Substitutions in a minibinder against a VapC family toxin

The target was a type II toxin-antitoxin system VapC family toxin from Neisseriaceae.

Target sequence: MRIAVDTNVLVRLLTNDHPEQVRMAVDAIRNAEQICVPTHVFCELVWVLSRTYEYGLDDIQKALESLIQLDGLIYAEDEVAAGMEQLRLGGDFADGINEYTGNIMGANQFVTFDKKAVTIMKKRHRNALYLKSDNKPKS

Starting binder sequence: MTPDEEFDYLLRRFSGRPPDPLMLLYRAAVQDAATALGLTDPEERLRYIEAEMEAFIRLKNDPNDSPEARRFRRRFRRLLRR

The predicted pose of the binder on its target:
């Protein structure tokens, strides 16, 4: 059987904060031949681990690395890899995915108000533009 | 000790940050294997399960790809299909 899982199923596996739900999530995954995880669920998972569970960068990277090793996991490997590379360099996971998917859609340049995102994307040899305001208050 | 209580005990015993989903899945499969082997004594069951968890820790990601590690990874995949 092929299943799709929501973010909270993955959260149980990566936090152990609800023993009964951990058992239920483990059973559901063990009984499946394939587990589908959409890219937006990966994005939500990273946000929840960071904001709700206060996982640091190293813990989030370890969580994602162990998750993608699950046998039978079906996900957009190139999208998640782009997000993981952005994250590894200290950036936002979703920005890496957004730049990658925009490029696949035919975009030539990633545009953002986030200077750090642009700095990291240039290290990754991606074409990114930092949008900034030239409006200075008088003091 | 009920299977649910055993699961909860092992979860606390082998907890890490972040937890490893592969270890969680394998532990559940090893608990089922212990039942299939007829291990009903709680102490004997835990010795069997804990030995397999130690094997997981040592062999699952062995960078040397030894014959022992390859045999473990085949057992790992076989047990998780159940």
């Amino acid at each position: 059987m092929r299943i799709a899982v929501d973010t909270n199923v993955l959260v149980r596996l990566l936090t152990n904060d609800h023993p009964e739900q951990v058992r239920m999530a483990v059973d559901a995954i063990r009984n499946a031949e394939q587990i589908c995880v959409p890219t937006h669920v990966f994005c939500e998972l990273v946000w929840v681990l960071s904001r709700t569970y206060e996982y640091g960068l190293d813990d989030i990277q370890k969580a994602l690395e162990s998750l993608i090793q699950l046998d039978g996991l079906i996900y957009a490997e190139d999208e998640v890899a782009a997000g993981m590379e952005q994250l590894r360099l200290g950036g936002d996971f979703a920005d890496g995915i957004n730049e990658y998917t925009g490029n696949i859609m035919g975009a030539n340049q990633f545009v953002t108000f986030d200077k750090k995102a642009v700095t990291i994307m240039k290290k990754r040899h991606r074409n990114a533009l930092y949008l900034k305001s030239d409006n200075k208050p008088k003091s | 000790m009920t299977p649910d209580e055993e699961f909860d005990y092992l979860l606390r015993r082998f907890s890490g940050r972040p937890p490893d989903p592969l270890m969680l899945l394998y532990r559940a499969a090893v608990q089922d294997a212990a039942t299939a082997l007829g291990l009903t004594d709680p102490e004997e069951r835990l010795r069997y399960i804990e030995a397999e968890m130690e094997a997981f820790i040592r062999l699952k990601n062995d960078p040397n790809d030894s014959p022992e590690a390859r045999r473990f990874r085949r057992r790992f995949r076989r047990l998780l299909r159940r």

The structures and outcomes described here were all computed, and nothing said about binding was measured.

The first candidate combined L22R and N61Y in the binder, and its predicted affinity was lower. In helix 2, L22 had rested against target Q69 and L70, and arginine kept those neighbours while adding a hydrogen bond to Q69. Loop residue 61 lost a marginal contact with target Q69. Neither change clearly explained the decline, and the starting design remained the template.

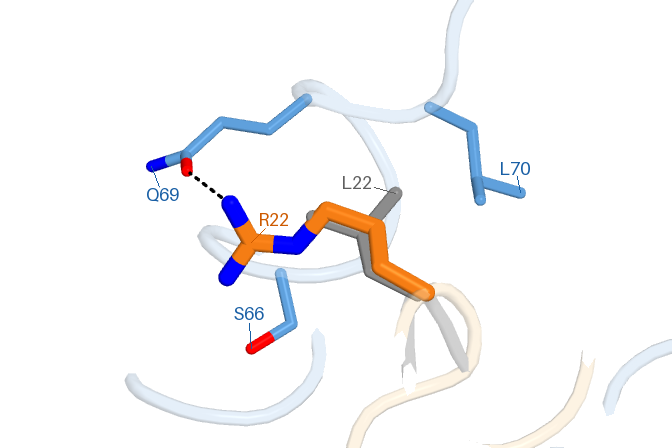
L22R beside target S66, Q69 and L70, with the old side chain gray, the new one orange and target residues blue. The close-ups each come from a single predicted structure, whose polar contacts are dashed; some don't hold up in repeat predictions, and the text doesn't count them.

P19A with L22N gave much higher predicted affinity. The binder's loop proline had touched target L14, T15 and N16, whereas alanine lay against L14 and formed a backbone-to-backbone hydrogen bond with it. Unlike proline, alanine has an amide hydrogen to donate, which may have helped. N22 exchanged leucine's packing for a hydrogen bond to the target S66 backbone. The gain belonged to the pair, which was carried into the new template.

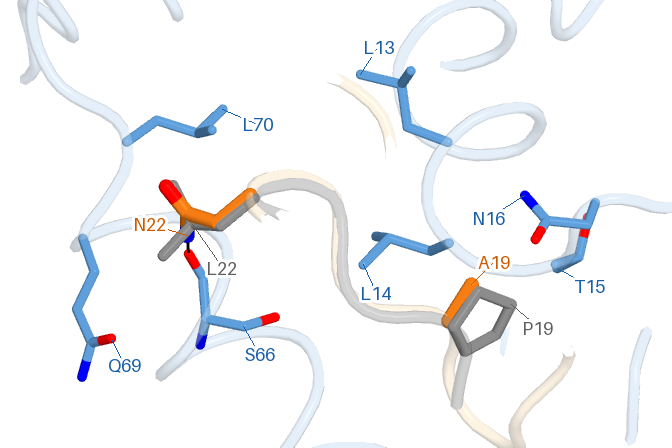
P19A and L22N with target L13 to N16, S66, Q69 and L70.

Pairing D4E with R82F lowered predicted affinity. In helix 1, glutamate still reached target R23 but lacked aspartate's salt bridge. At the binder's C terminus, arginine had hydrogen-bonded to the backbone of target I29, A32 and D71, while phenylalanine found no lasting contact. Either polar loss could have been responsible, and neither substitution was kept.

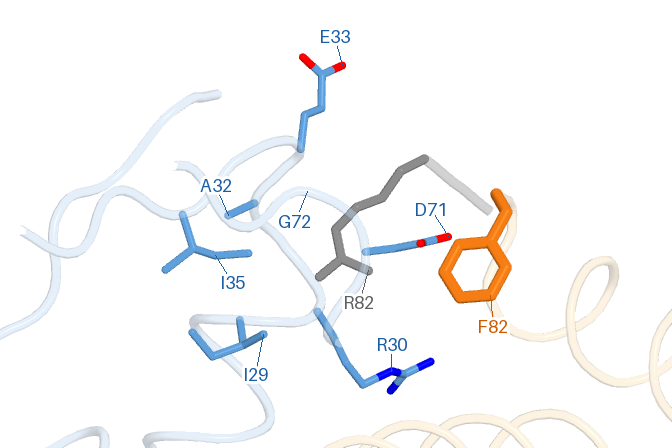
R82F near target I29, A32, E33 and D71.

Predicted affinity rose with F7W and R12D, both in helix 1. Tryptophan retained phenylalanine's contacts with target V22, R23 and V26, extended to target P19 and hydrogen-bonded to its backbone. The indole, an aromatic ring system with a donor, plausibly suited this spot, although position 12, off the interface before and after, could also have contributed. Despite losing the salt bridges from binder D4 and D8 to target R23, this candidate became the template.

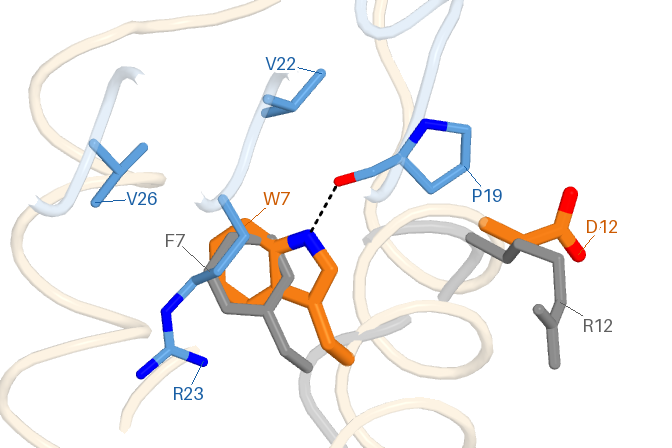
F7W and R12D with target P19, V22, R23 and V26.

Next came S15G and L80I, for which predicted affinity was lower. Neither original residue had held a steady contact. Glycine grazed target N16, while I80, in helix 4, leaned on target D71 and made a backbone hydrogen bond to target R30. Extra loop flexibility from glycine may have outweighed these additions. The template stood.

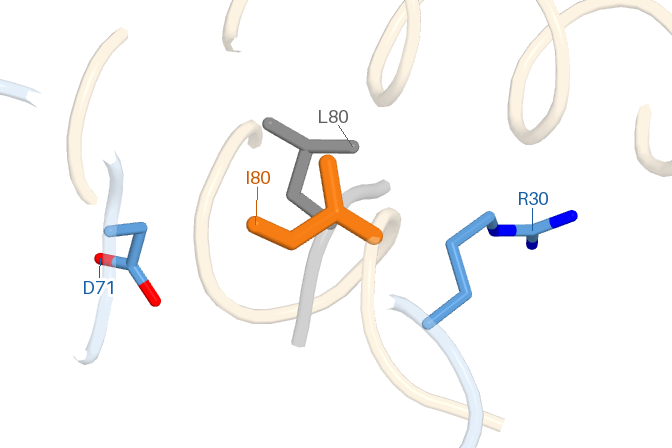
L80I beside target R30 and D71.

A19R together with A28G also reduced predicted affinity. R19 preserved the backbone bond to target L14 and added hydrogen bonds to target T15 and N16. In helix 2, however, glycine gave up most of alanine's contact with target R30, and binder W7 lost its hydrogen bond. Glycine tends to destabilize helices, though the arginine could equally have been at fault.

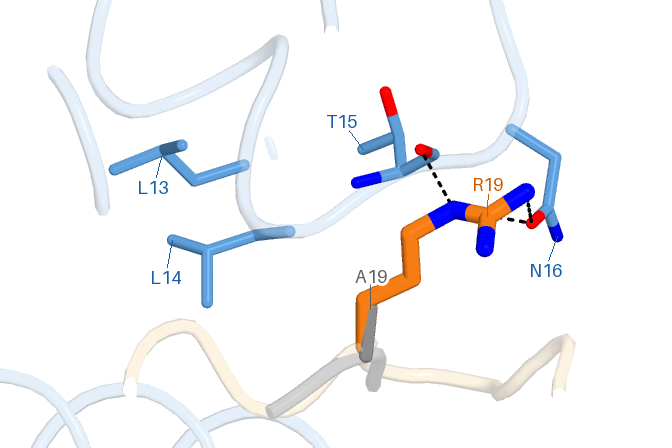
A19R among target L13, L14, T15 and N16.

With P18W and R82W, predicted affinity fell sharply. Binder P18 had sat against target D59, K62 and A63, and tryptophan shifted to Y55, K62 and S66, while neighbouring A19 lost its packing with target L14. A bulky ring replacing a rigid proline may have distorted the loop. Position 82, only lightly engaged in this template, lost contact altogether.

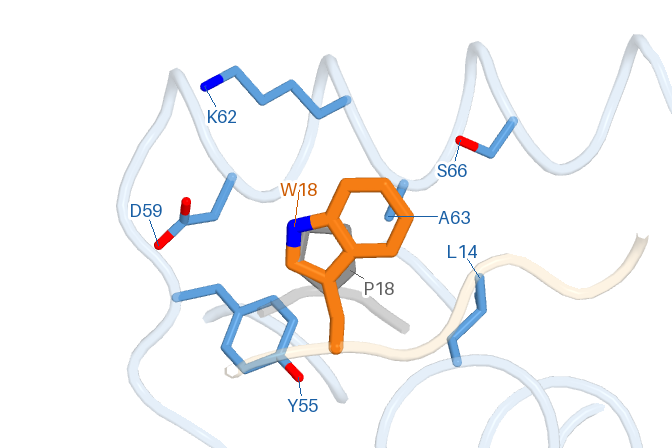
P18W with target Y55, D59, K62, A63 and S66.

The candidate carrying R17N and A28W had much lower predicted affinity. Binder R17 had formed a salt bridge with target D59 and hydrogen bonds to the backbone of target Y53 and E54. The shorter, neutral asparagine managed only a hydrogen bond to target Y55. W28 spread across target R23, V26, D27 and R30, but that broader contact evidently did not rescue the pair.

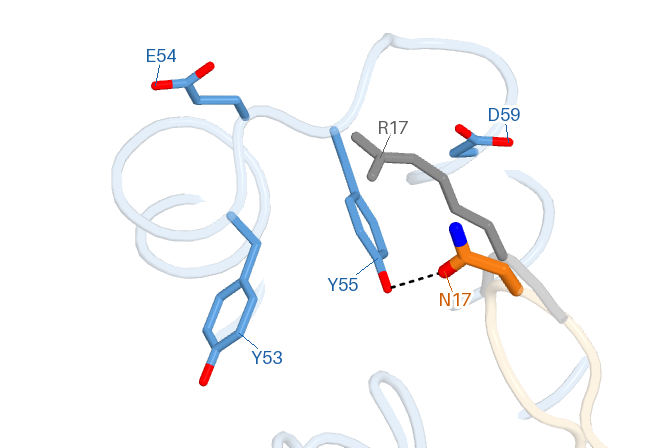
R17N near target Y53, E54, Y55 and D59.

L11I and D20Q produced a large drop in predicted affinity. In helix 1, leucine had touched target N16 and P19, but isoleucine reached only N16, and the W7 hydrogen bond to the target disappeared. Branching close to the backbone may have fitted poorly here. Loop position 20 merely brushed target S66 before and after, so its contacts explained little.

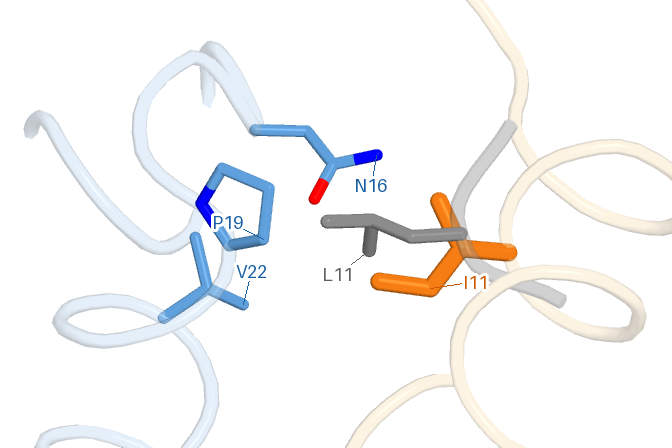
L11I beside target N16, P19 and V22.

For D8F with L11Q, predicted affinity was lower. Phenylalanine turned a faint contact with target P19 into a firm one, and glutamine kept leucine's neighbours while hydrogen-bonding to the target N16 backbone. Elsewhere, binder W7 left target V22 and binder P21 left target L70, so the local additions may have cost hydrophobic packing.

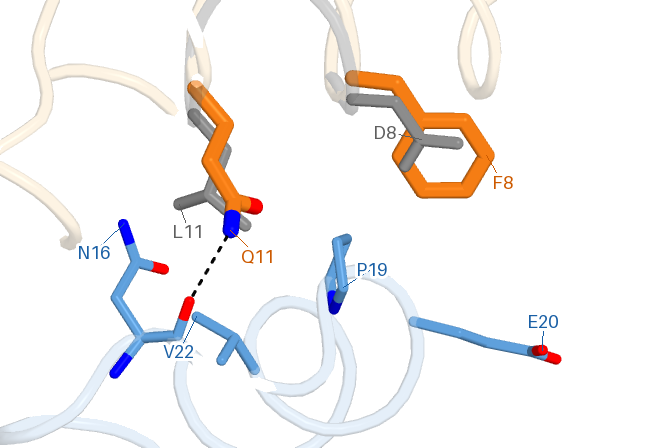
L11Q and D8F with target N16, P19, E20 and V22.

Combining D8E and L25Y left predicted affinity far lower. E8 settled against target P19. In helix 2, L25 had lain on target V26, I29 and R30, and tyrosine lost V26, while binder P21 parted from target L70. This largely nonpolar patch may have accommodated leucine more readily than a large ring with a hydroxyl.

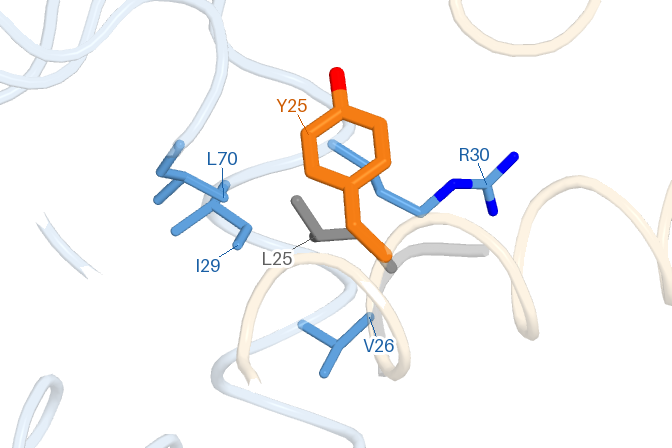
L25Y against target V26, I29, R30 and L70.

Predicted affinity was again much lower with L11A and L25F. Alanine kept target P19 but no longer reached N16. Phenylalanine added target L13 and L70 to leucine's contacts, yet binder W7 came away from target V22 and V26. Trimming one side chain while enlarging the other may have changed how the two helices sat on the target.

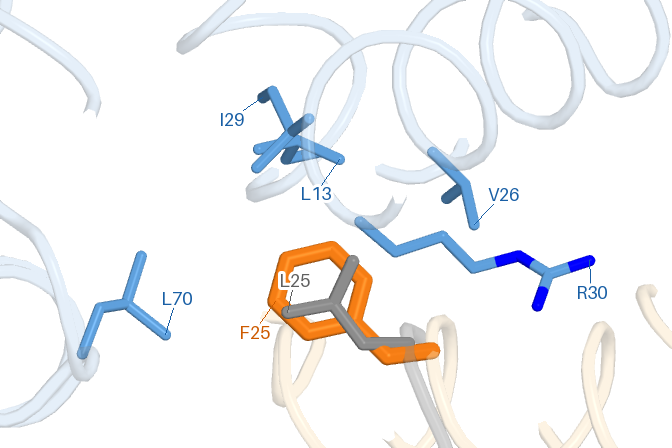
L25F with target L13, V26, I29, R30 and L70.

When L25F was paired with A28K, predicted affinity dropped steeply. F25 kept leucine's contacts and added target L70. Lysine reached target V26 but, unlike alanine, placed a positive charge beside target R30, a likely source of repulsion. Every candidate with an aromatic residue at 25 had fared poorly, though always alongside another substitution.

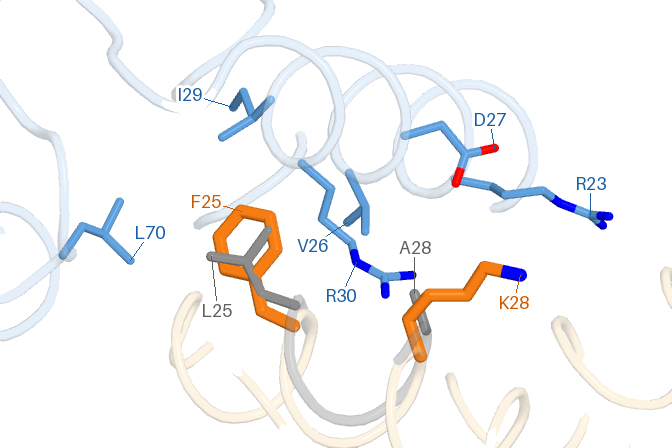
L25F and A28K near target V26, I29, R30 and L70.

R27I with L80I raised predicted affinity. Position 27, in helix 2, had no stable target contact as either residue. I80 again gained its contact with target D71 and backbone hydrogen bond to target R30, and binder S15 now hydrogen-bonded to target N16. Since L80I had accompanied a decline when paired with S15G, its partner seemed to matter, and it could not take sole credit. Both substitutions entered the template.

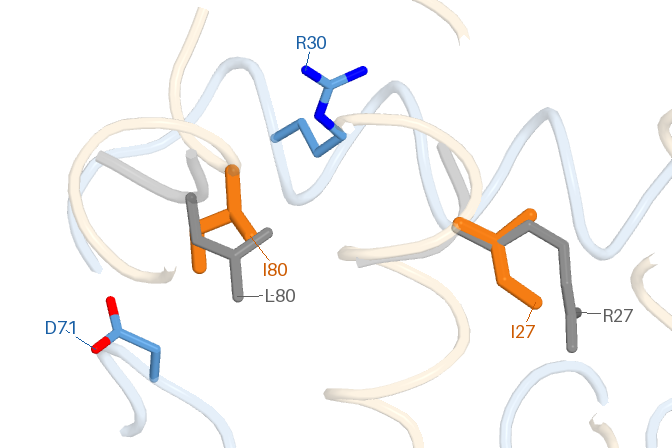
L80I and R27I with target R30 and D71.

Against this template, A19R and L24F gave far lower predicted affinity. Arginine touched target L14, T15 and N16, but this time the backbone bond to L14 was lost. In helix 2, phenylalanine added target V22 to leucine's contact with L13. Both candidates containing R19 had now declined, suggesting that this loop position preferred a small side chain.

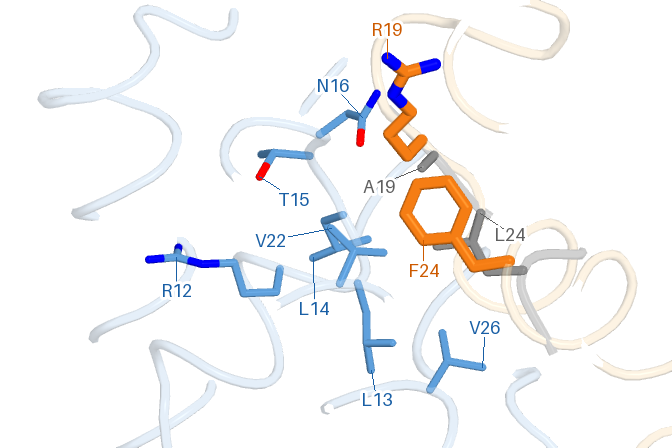
A19R and L24F with target L13 to N16 and V22.

A decrease in predicted affinity followed L11E and L79Q. Glutamate hydrogen-bonded to target N16 but surrendered leucine's contact with target P19, and binder W7 lost its hold on target P19 and V22. In helix 4, position 79 kept its backbone bond to target R30. As with the other replacements of L11, W7 had lost contacts, hinting that leucine helped seat it.

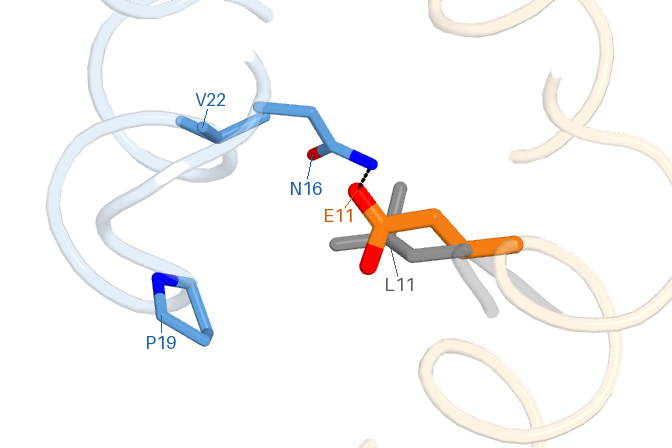
L11E beside target N16, P19 and V22.

N22L and E50I left predicted affinity about the same. Asparagine, by now hydrogen-bonded to the backbone of target Q69 and D71, gave way to leucine lying against Q69 and L70. Position 50, in helix 3, stayed off the interface. Polar bonding and nonpolar packing therefore seemed comparable at 22, and the template was retained.

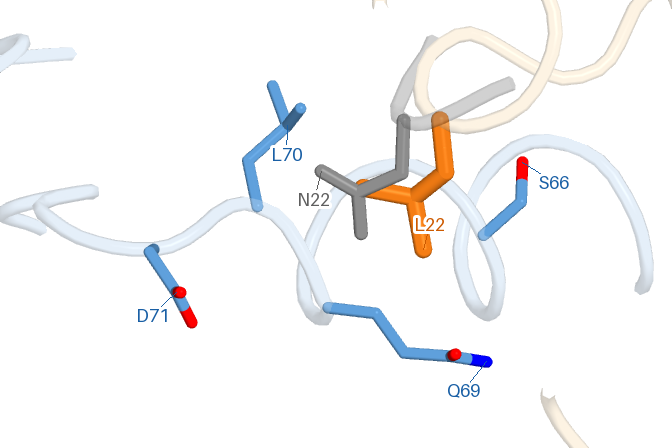
N22L with target S66, Q69, L70 and D71.

Predicted affinity was essentially unchanged by L24F with L25V. Phenylalanine moved from target L13 to N16 and V22, while valine kept R30 but lost V26, I29 and L70. The larger residue may have compensated for its smaller neighbour. This tolerance of F24 also cast more suspicion on R19 in their earlier pairing. Neither substitution was adopted.

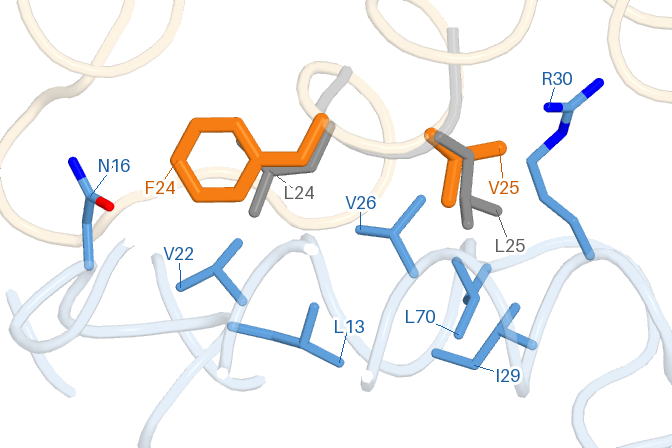
L25V and L24F among target L13, N16, V22, V26, I29, R30 and L70.

The best design thus carried F7W, R12D, P19A, L22N, R27I and L80I. Its modelled interface was confident, and its predicted affinity was much higher than the starting design's.

Final binder sequence: MTPDEEWDYLLDRFSGRPADPNMLLYIAAVQDAATALGLTDPEERLRYIEAEMEAFIRLKNDPNDSPEARRFRRRFRRLIRR

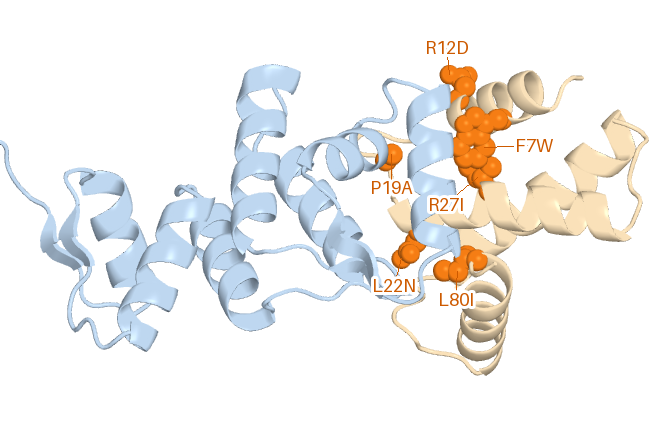
The final complex, with the target pale blue, the binder pale orange and side chains that differ from the start as orange spheres.

Although substitutions were only tested in pairs, the predictions favored a recognizable binder. In helix 1, they favored tryptophan at 7 against target P19, V22 and R23, with leucine beside it at 11. The loop did best with arginine at 17 for target D59, proline at 18, and a small residue at 19 whose backbone could bond to target L14. In helix 2, P21, L24 and L25 covered the target's hydrophobic L13, L14, V26, I29 and L70, position 22 accepted asparagine or leucine, and A28 and acidic D32 met target R30. Binder residues 79 to 82 added hydrogen bonds around target R30 and D71, with R81 and R82 forming salt bridges to target D71 and D27.

The predictions argued against replacing L11, R17 or P18, and against arginine at 19, aromatics at 25 or 82, and glycine, tryptophan or lysine at 28. Extra contacts at one position often came with lower predicted affinity, so the favored side chains were those that fitted while preserving their neighbours' hold on the target.